The surface this minibinder covered on its target, a DUF222 domain-containing protein, was mostly helical, with a stretch of nonpolar side chains lying beside a spread of positively charged arginines.

Target sequence: MKLPLRELHRAESSLARFLYELSDRHRAEHEVHHVARDLAEWSREHVRDLAEAGNRYGLSLRAGAPASSGPLAPARRKVSELTGRRPEPGLLLLADLRRLHRRTAGVSLDWELLAQGAQAVKDRDLLELAQRDHPQTLRQLKWSNAMLKTLSPQVLATLSA

Starting binder, 82 residues: GAEEEEAEALRTAQLAMRVARRVVEEMGDPGLVTDESTAEFLRDRYPDEVEALARNHGVPVDEVVDFLVDLVIDLLEAHAAQ

In silico complex, binder last:
Amino acid sequence: MKLPLRELHRAESSLARFLYELSDRHRAEHEVHHVARDLAEWSREHVRDLAEAGNRYGLSLRAGAPASSGPLAPARRKVSELTGRRPEPGLLLLADLRRLHRRTAGVSLDWELLAQGAQAVKDRDLLELAQRDHPQTLRQLKWSNAMLKTLSPQVLATLSA
Amino acid sequence: GAEEEEAEALRTAQLAMRVARRVVEEMGDPGLVTDESTAEFLRDRYPDEVEALARNHGVPVDEVVDFLVDLVIDLLEAHAAQ
């Protein structure tokens, strides 16, 4: 169980950071700004849960996830600039939401793998943790998909012009 | 000041992109690349760069590795889209 716990803890930590960055980048988009922060808090809770569960398997996972984007955020922004992304807010938001969708889909799969592993080793507490936390990841995924459906027709029409 | 922070961000981004591009070239088949395999490759092949970034920014090595893994995956996705 060590590998799936370590991988999911890492992925949820990264997702929390990404969601705070998404919120900070899109302050003018009221829904995105506030919803991304709420969703980031769910991933922070998942990080704490995974760290606690990891203790039973001899892991020393960090229970604290950053409440903000962290010291590497300026470098992450600079990388986005250097990769030639357009600075227009709508296109940047579309790119960010596509990345969010990919990340949350991966985390969702990792929760499914963790639950299967918990069943195989008969760890009822770990299975119940996955059953509690995984639905929040599914809501993160559904939100990103709903936002993409709203935004993609406008962006695609702009790109075809 | 803010000018020094911007310059540091640029240096960090340039180094990170150089490392990520080399990793993309060295790993070969992008269809077999995972977050974990990329992280292991970075720790094995680029320990000095990872440690230097961790020291320069006052962050754990794992946070630097996550940053670089994300960049490698982004480069692979950009490659596939072309």

All structures and binding effects here came from computation, not measurement. At the start, the binder's first helix lay along the target from Pro74 to Thr83, while its fourth helix reached from Leu72 and Val79 across to the arginines. Each mutant was built on the running best and compared with it.

The first mutant combined M17V in helix 1 with V64F and D70Q in helix 4. If I had to sum up the prediction in a word, it'd be neutral. Val17 nearly lost touch with the target's Leu82 and Thr83, while Phe64 settled against its Leu72. Gln70 hydrogen-bonded to target Arg76, where the aspartate had bonded to Ser14 and formed salt bridges with Arg76 and Arg103. The binder shifted, gains may have offset losses, and the starting design stayed.

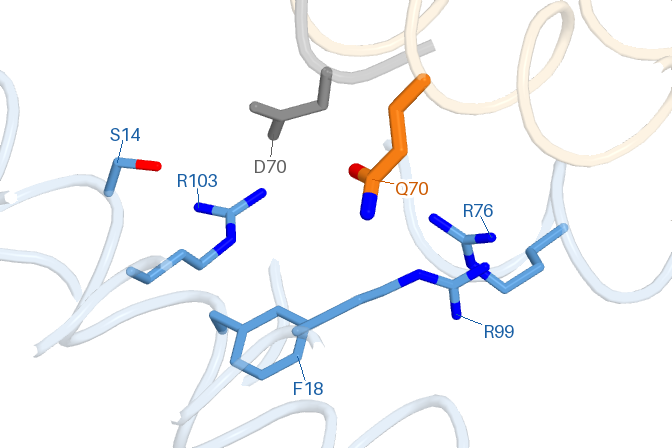
D70Q, with the old side chain gray, the new one orange, and target residues including Ser14, Arg76 and Arg103 blue. Dashes in these pictures mark polar contacts in a single prediction; the description keeps to bonds found in a majority of the models.

The verdict on F67D, in helix 4, was improved predicted binding. The phenylalanine had rested on the target's Leu72, Ala75, Arg76 and Val79. Aspartate instead formed salt bridges with Arg17 and Arg76, tucked against Gly70 through Leu72, and hydrogen-bonded to the Leu72 backbone. Those polar partners plausibly repaid the loss of the ring, and this became the running best.

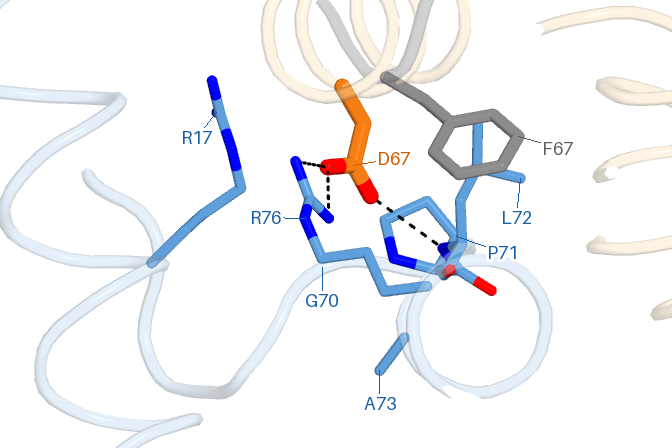
F67D near target Arg17, Leu72 and Arg76, with the old binder laid onto the new pose.

Together, T38A, D67F and D74N improved modelled target engagement relative to the running best. Phe67 regained its earlier contacts, while Asn74, also in helix 4, gave up salt bridges to target Arg76 and Arg103. Position 38 in helix 2 had no lasting contact either way. The binder shifted, and its Asp35 left target Arg10 for Arg99 and Arg103. All three swaps were kept, though none could be credited alone.

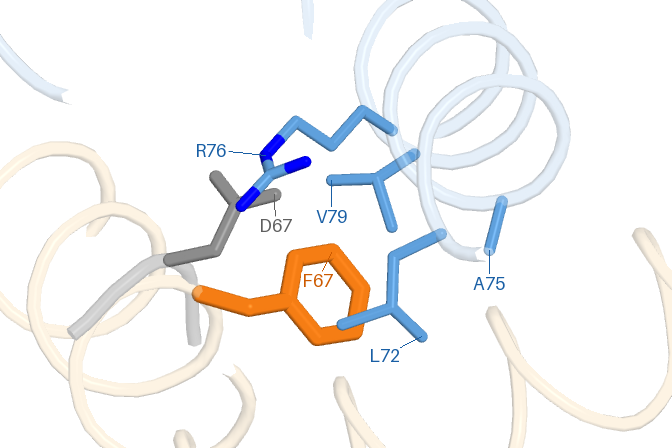
D67F among target Leu72, Ala75, Arg76 and Val79, with the old binder laid onto the new pose.

Summed up briefly, the prediction for I73G was far worse. The helix 4 isoleucine had leaned on target Arg99, which glycine hardly reached. Arginine's long carbon stem offers a surface for packing, and glycine tends to loosen helices, so either effect could have mattered. Ile73 stayed.

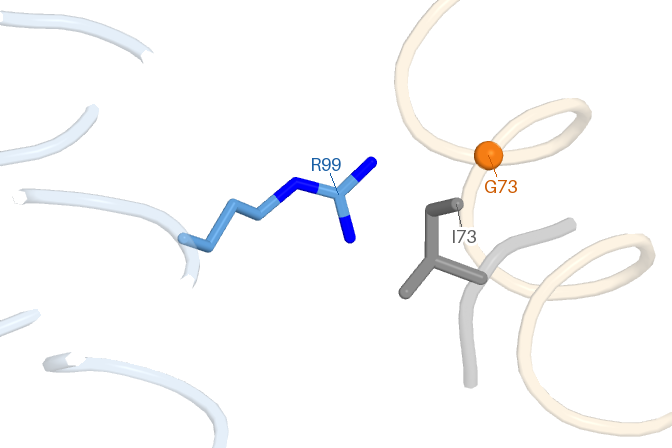
I73G beside target Arg99.

The verdict on E6H was reduced predicted binding. Glu6, early in helix 1, had formed a salt bridge with target Lys78, whereas histidine found no stable partner. Being mostly uncharged at neutral pH, it was probably a poor match for the lysine, and the swap was dropped.

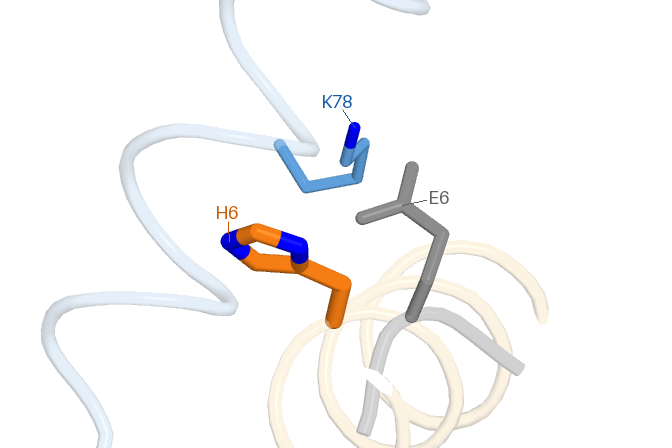
E6H beside target Lys78.

With D35E, computed engagement fell far below that of the running best. Asp35 in helix 2 had nestled against target Arg99 and Arg103 and paired with their charges, but glutamate only grazed them. The binder's Ile73 also lost Arg99. Since the swap preserved the charge and added just a methylene group, geometry seemed to matter here. Asp35 was retained.

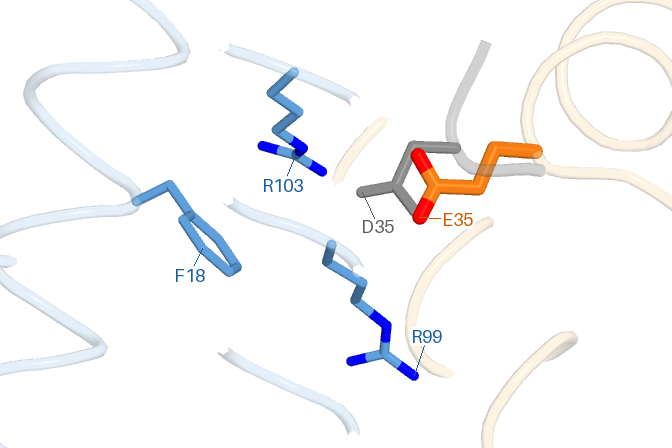
D35E with target Phe18, Arg99 and Arg103.

My one-word summary of the prediction for V59L would be worse. Both side chains at this loop position lay against target Pro71 and Leu72, so the local contacts didn't explain it. Elsewhere, the binder's Asp35 lost its hold on target Arg103, a possible indirect cost. The valine stayed.

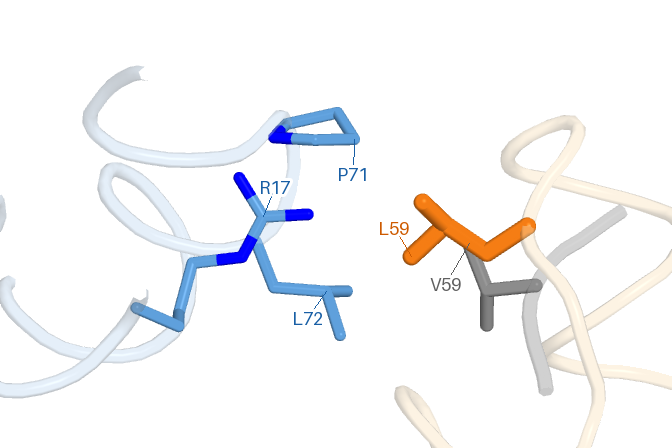
V59L with target Arg17, Pro71 and Leu72.

For D66Y, the verdict was sharply reduced predicted binding. Asp66 in helix 4 had hydrogen-bonded to target Ser14 and formed a salt bridge with Arg17. Tyrosine traded these for packing against Arg10. A bulky neutral ring apparently couldn't stand in for a small acid in this polar spot, and it was discarded.

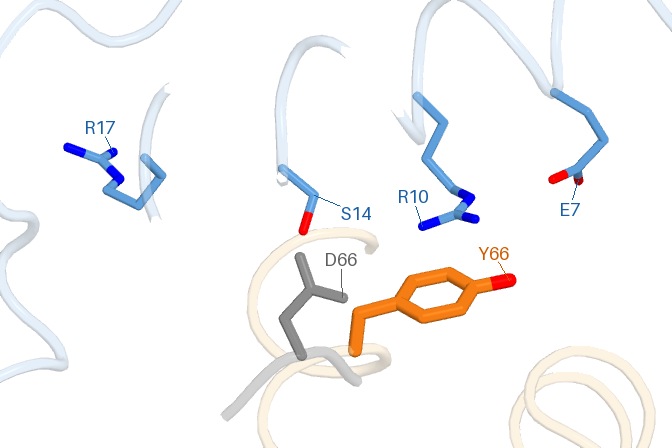
D66Y near target Arg10, Ser14 and Arg17.

R43Q left modelled engagement comparable to the running best. Arg43 in helix 2 had sat near the similarly charged target Arg10, and glutamine made no persistent contact. Removing that apparent repulsion brought no clear benefit, perhaps because water already screened it, so Arg43 remained.

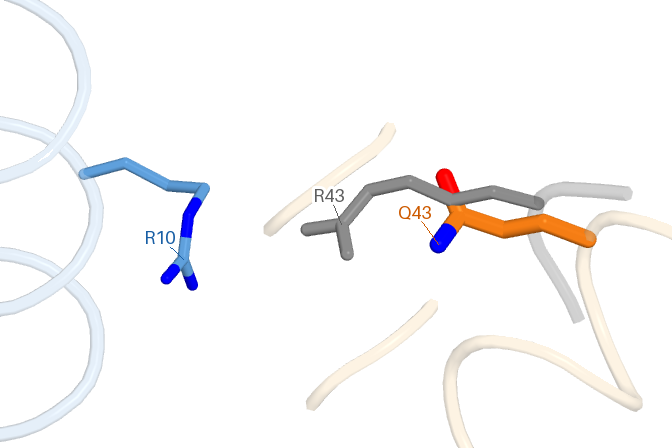
R43Q beside target Arg10.

In a word, the prediction for L10M, D62W and A78R together was better. In helix 1, Met10 kept target Lys78 but lost Leu82. In helix 4, Trp62 spread over target Arg10, Ser13 and Ser14, where aspartate had met only Arg10. The binder's Arg78, replacing an alanine with no regular partner, hydrogen-bonded to the backbone of target Thr83 and Gly84 and lay against Thr83 and Arg86, despite the latter's like charge. Broader coverage may have helped, but the swaps weren't separated, and all three were carried forward.

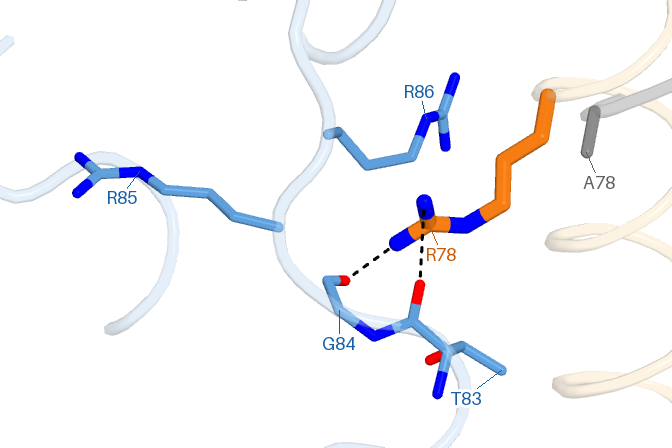
A78R alongside target Thr83, Gly84, Arg85 and Arg86.

The call on T12N was weaker predicted binding. Thr12 in helix 1 had sat against target Ala75, and asparagine held no contact for long. Threonine's methyl group likely suited that small nonpolar neighbor better than an amide did, and Thr12 stayed.

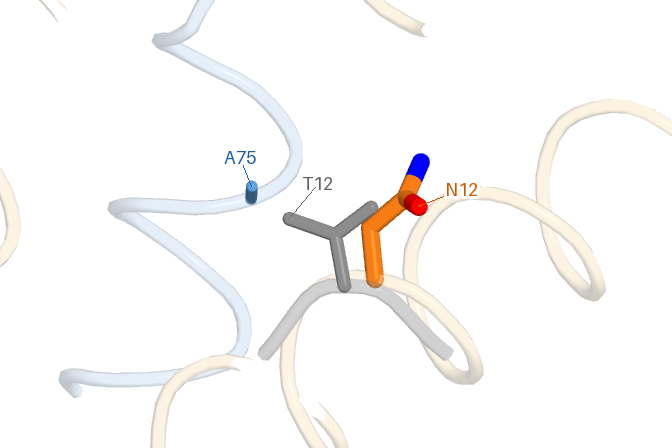
T12N beside target Ala75.

After A81Y, computed engagement was about level with the running best. Ala81, at the end of helix 4, had made no consistent contact, while tyrosine reached target Leu91. Extra packing at this edge seemed to be worth little, and the swap wasn't kept.

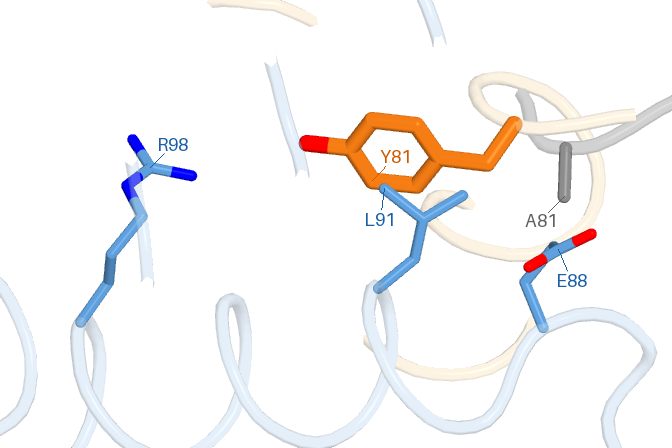
A81Y with target Glu88, Leu91 and Arg98.

If I had to give the prediction for M10L, V61E and I73V one word, it'd be neutral. Leu10 still touched target Lys78, Val73 still touched target Arg99, and position 61 in helix 4 remained without a partner. The conservative swaps at 10 and 73 appeared to preserve the useful packing, and the running best stood.

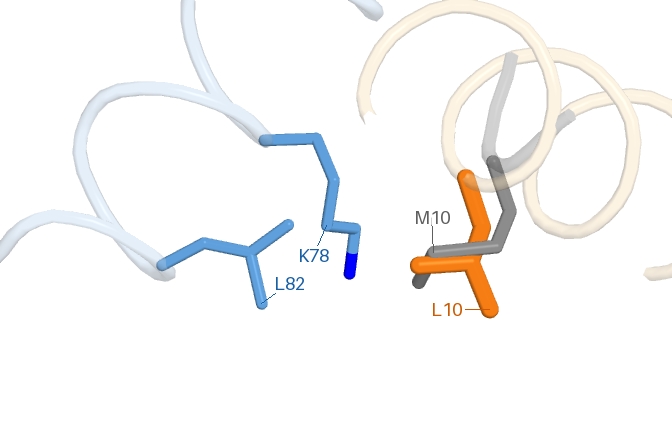
M10L with target Lys78 and Leu82.

The verdict on E77M was essentially unchanged predicted binding. Glu77 in helix 4 had paired with target Arg86 and rested on Ala95. Methionine lost the salt bridge but lay across Leu91, Leu92 and Ala95. This looked like an even trade of charge pairing for nonpolar contact, and Glu77 remained.

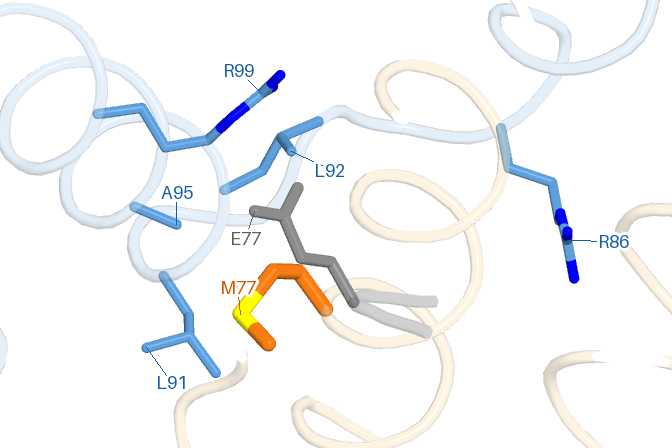
E77M near target Arg86, Leu91, Leu92 and Ala95.

A9R reduced expected engagement relative to the running best. Alanine and arginine both met target Pro74 from helix 1, so that contact offered no explanation. Added positive charge near target Lys78 may have been unwelcome, and the binder's Thr34 also lost contact with target Arg102. Ala9 was kept.

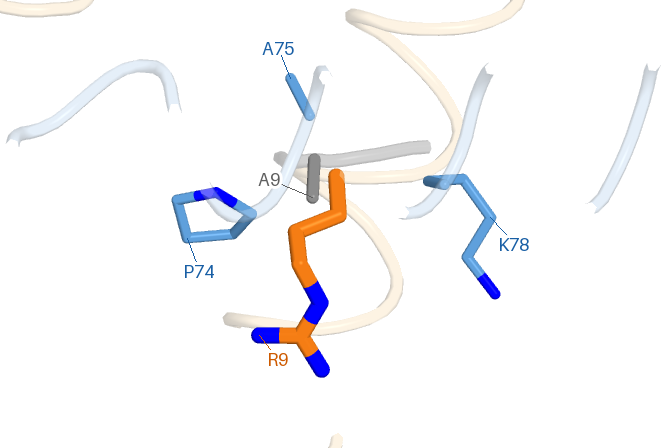
A9R with target Pro74, Ala75 and Lys78.

Put briefly, the prediction for D35V, W62D and I73R was far worse. Val35 lost the salt bridges to target Arg99 and Arg103 and met Arg10 instead. Asp62 surrendered the tryptophan's packing and only brushed target Arg62, while Arg73 exchanged contact with target Arg99 for a place near the like charge of Arg103. The binder shifted, and its Asp66 lost target Ser14 and Arg17. Any of the swaps could have contributed, and none was kept.

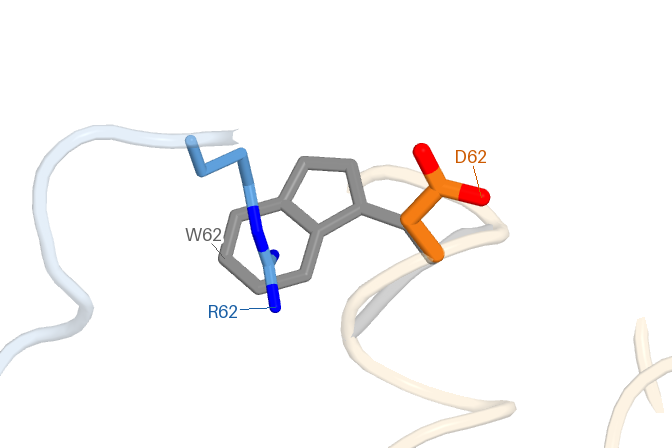
W62D near target Arg62, with the old binder laid onto the new pose.

The verdict on L76A was improved predicted binding. Neither leucine nor alanine at this helix 4 position made sustained contact with the target, so the contacts left the gain unexplained. A subtle adjustment within the binder was one possibility. This mutant became the running best.

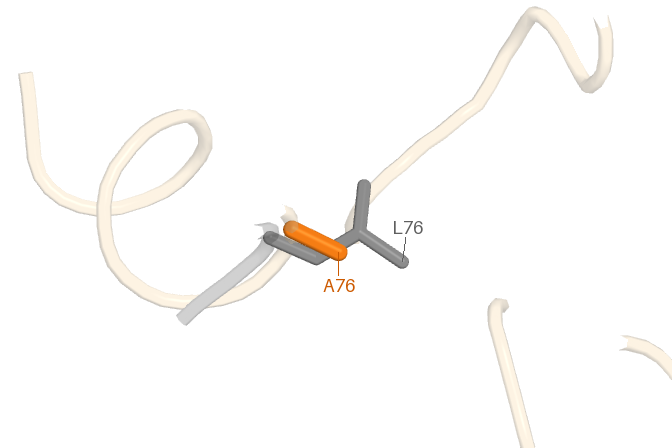
L76A, with no target residue close enough to be drawn.

That mutant was also the best overall, predicted to bind far better than the start and with a confidently modelled interface. It carried L10M, T38A, D62W, D74N, L76A and A78R, with position 67 back at its original phenylalanine.

Final binder: GAEEEEAEAMRTAQLAMRVARRVVEEMGDPGLVTDESAAEFLRDRYPDEVEALARNHGVPVWEVVDFLVDLVINLAERHAAQ

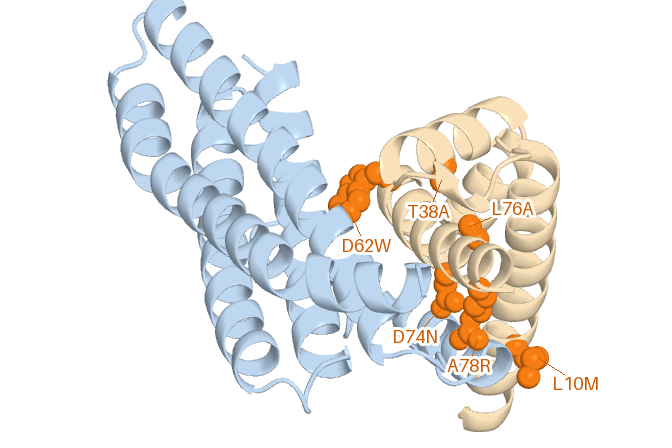
The final complex, with the target pale blue, the binder pale orange, and side chains that differ from the start as orange spheres.

Against this target, the predictions favored well-placed acids: binder Asp35 facing target Arg99 and Arg103, Asp66 facing Ser14 and Arg17, and Glu6 facing Lys78. They also favored compact side chains for packing, with binder Ala9 on target Pro74, Thr12 on Ala75, Val59 on Pro71 and Leu72, and a branched nonpolar residue at 73 on Arg99. The binder's Trp62 and Arg78 widened the interface, though their benefit was seen only as part of a group. Binder position 67 could serve either the nonpolar patch with phenylalanine or the nearby arginines with aspartate, position 77 accepted glutamate or methionine, and alanine was preferred to leucine at 76.

The changes to avoid, by these predictions, were above all a longer acid at 35, tyrosine at 66 and glycine at 73, followed by histidine at 6, arginine at 9, asparagine at 12 and leucine at 59. On this arginine-rich surface, the models favored negative charge where the side chain's length and position also fit.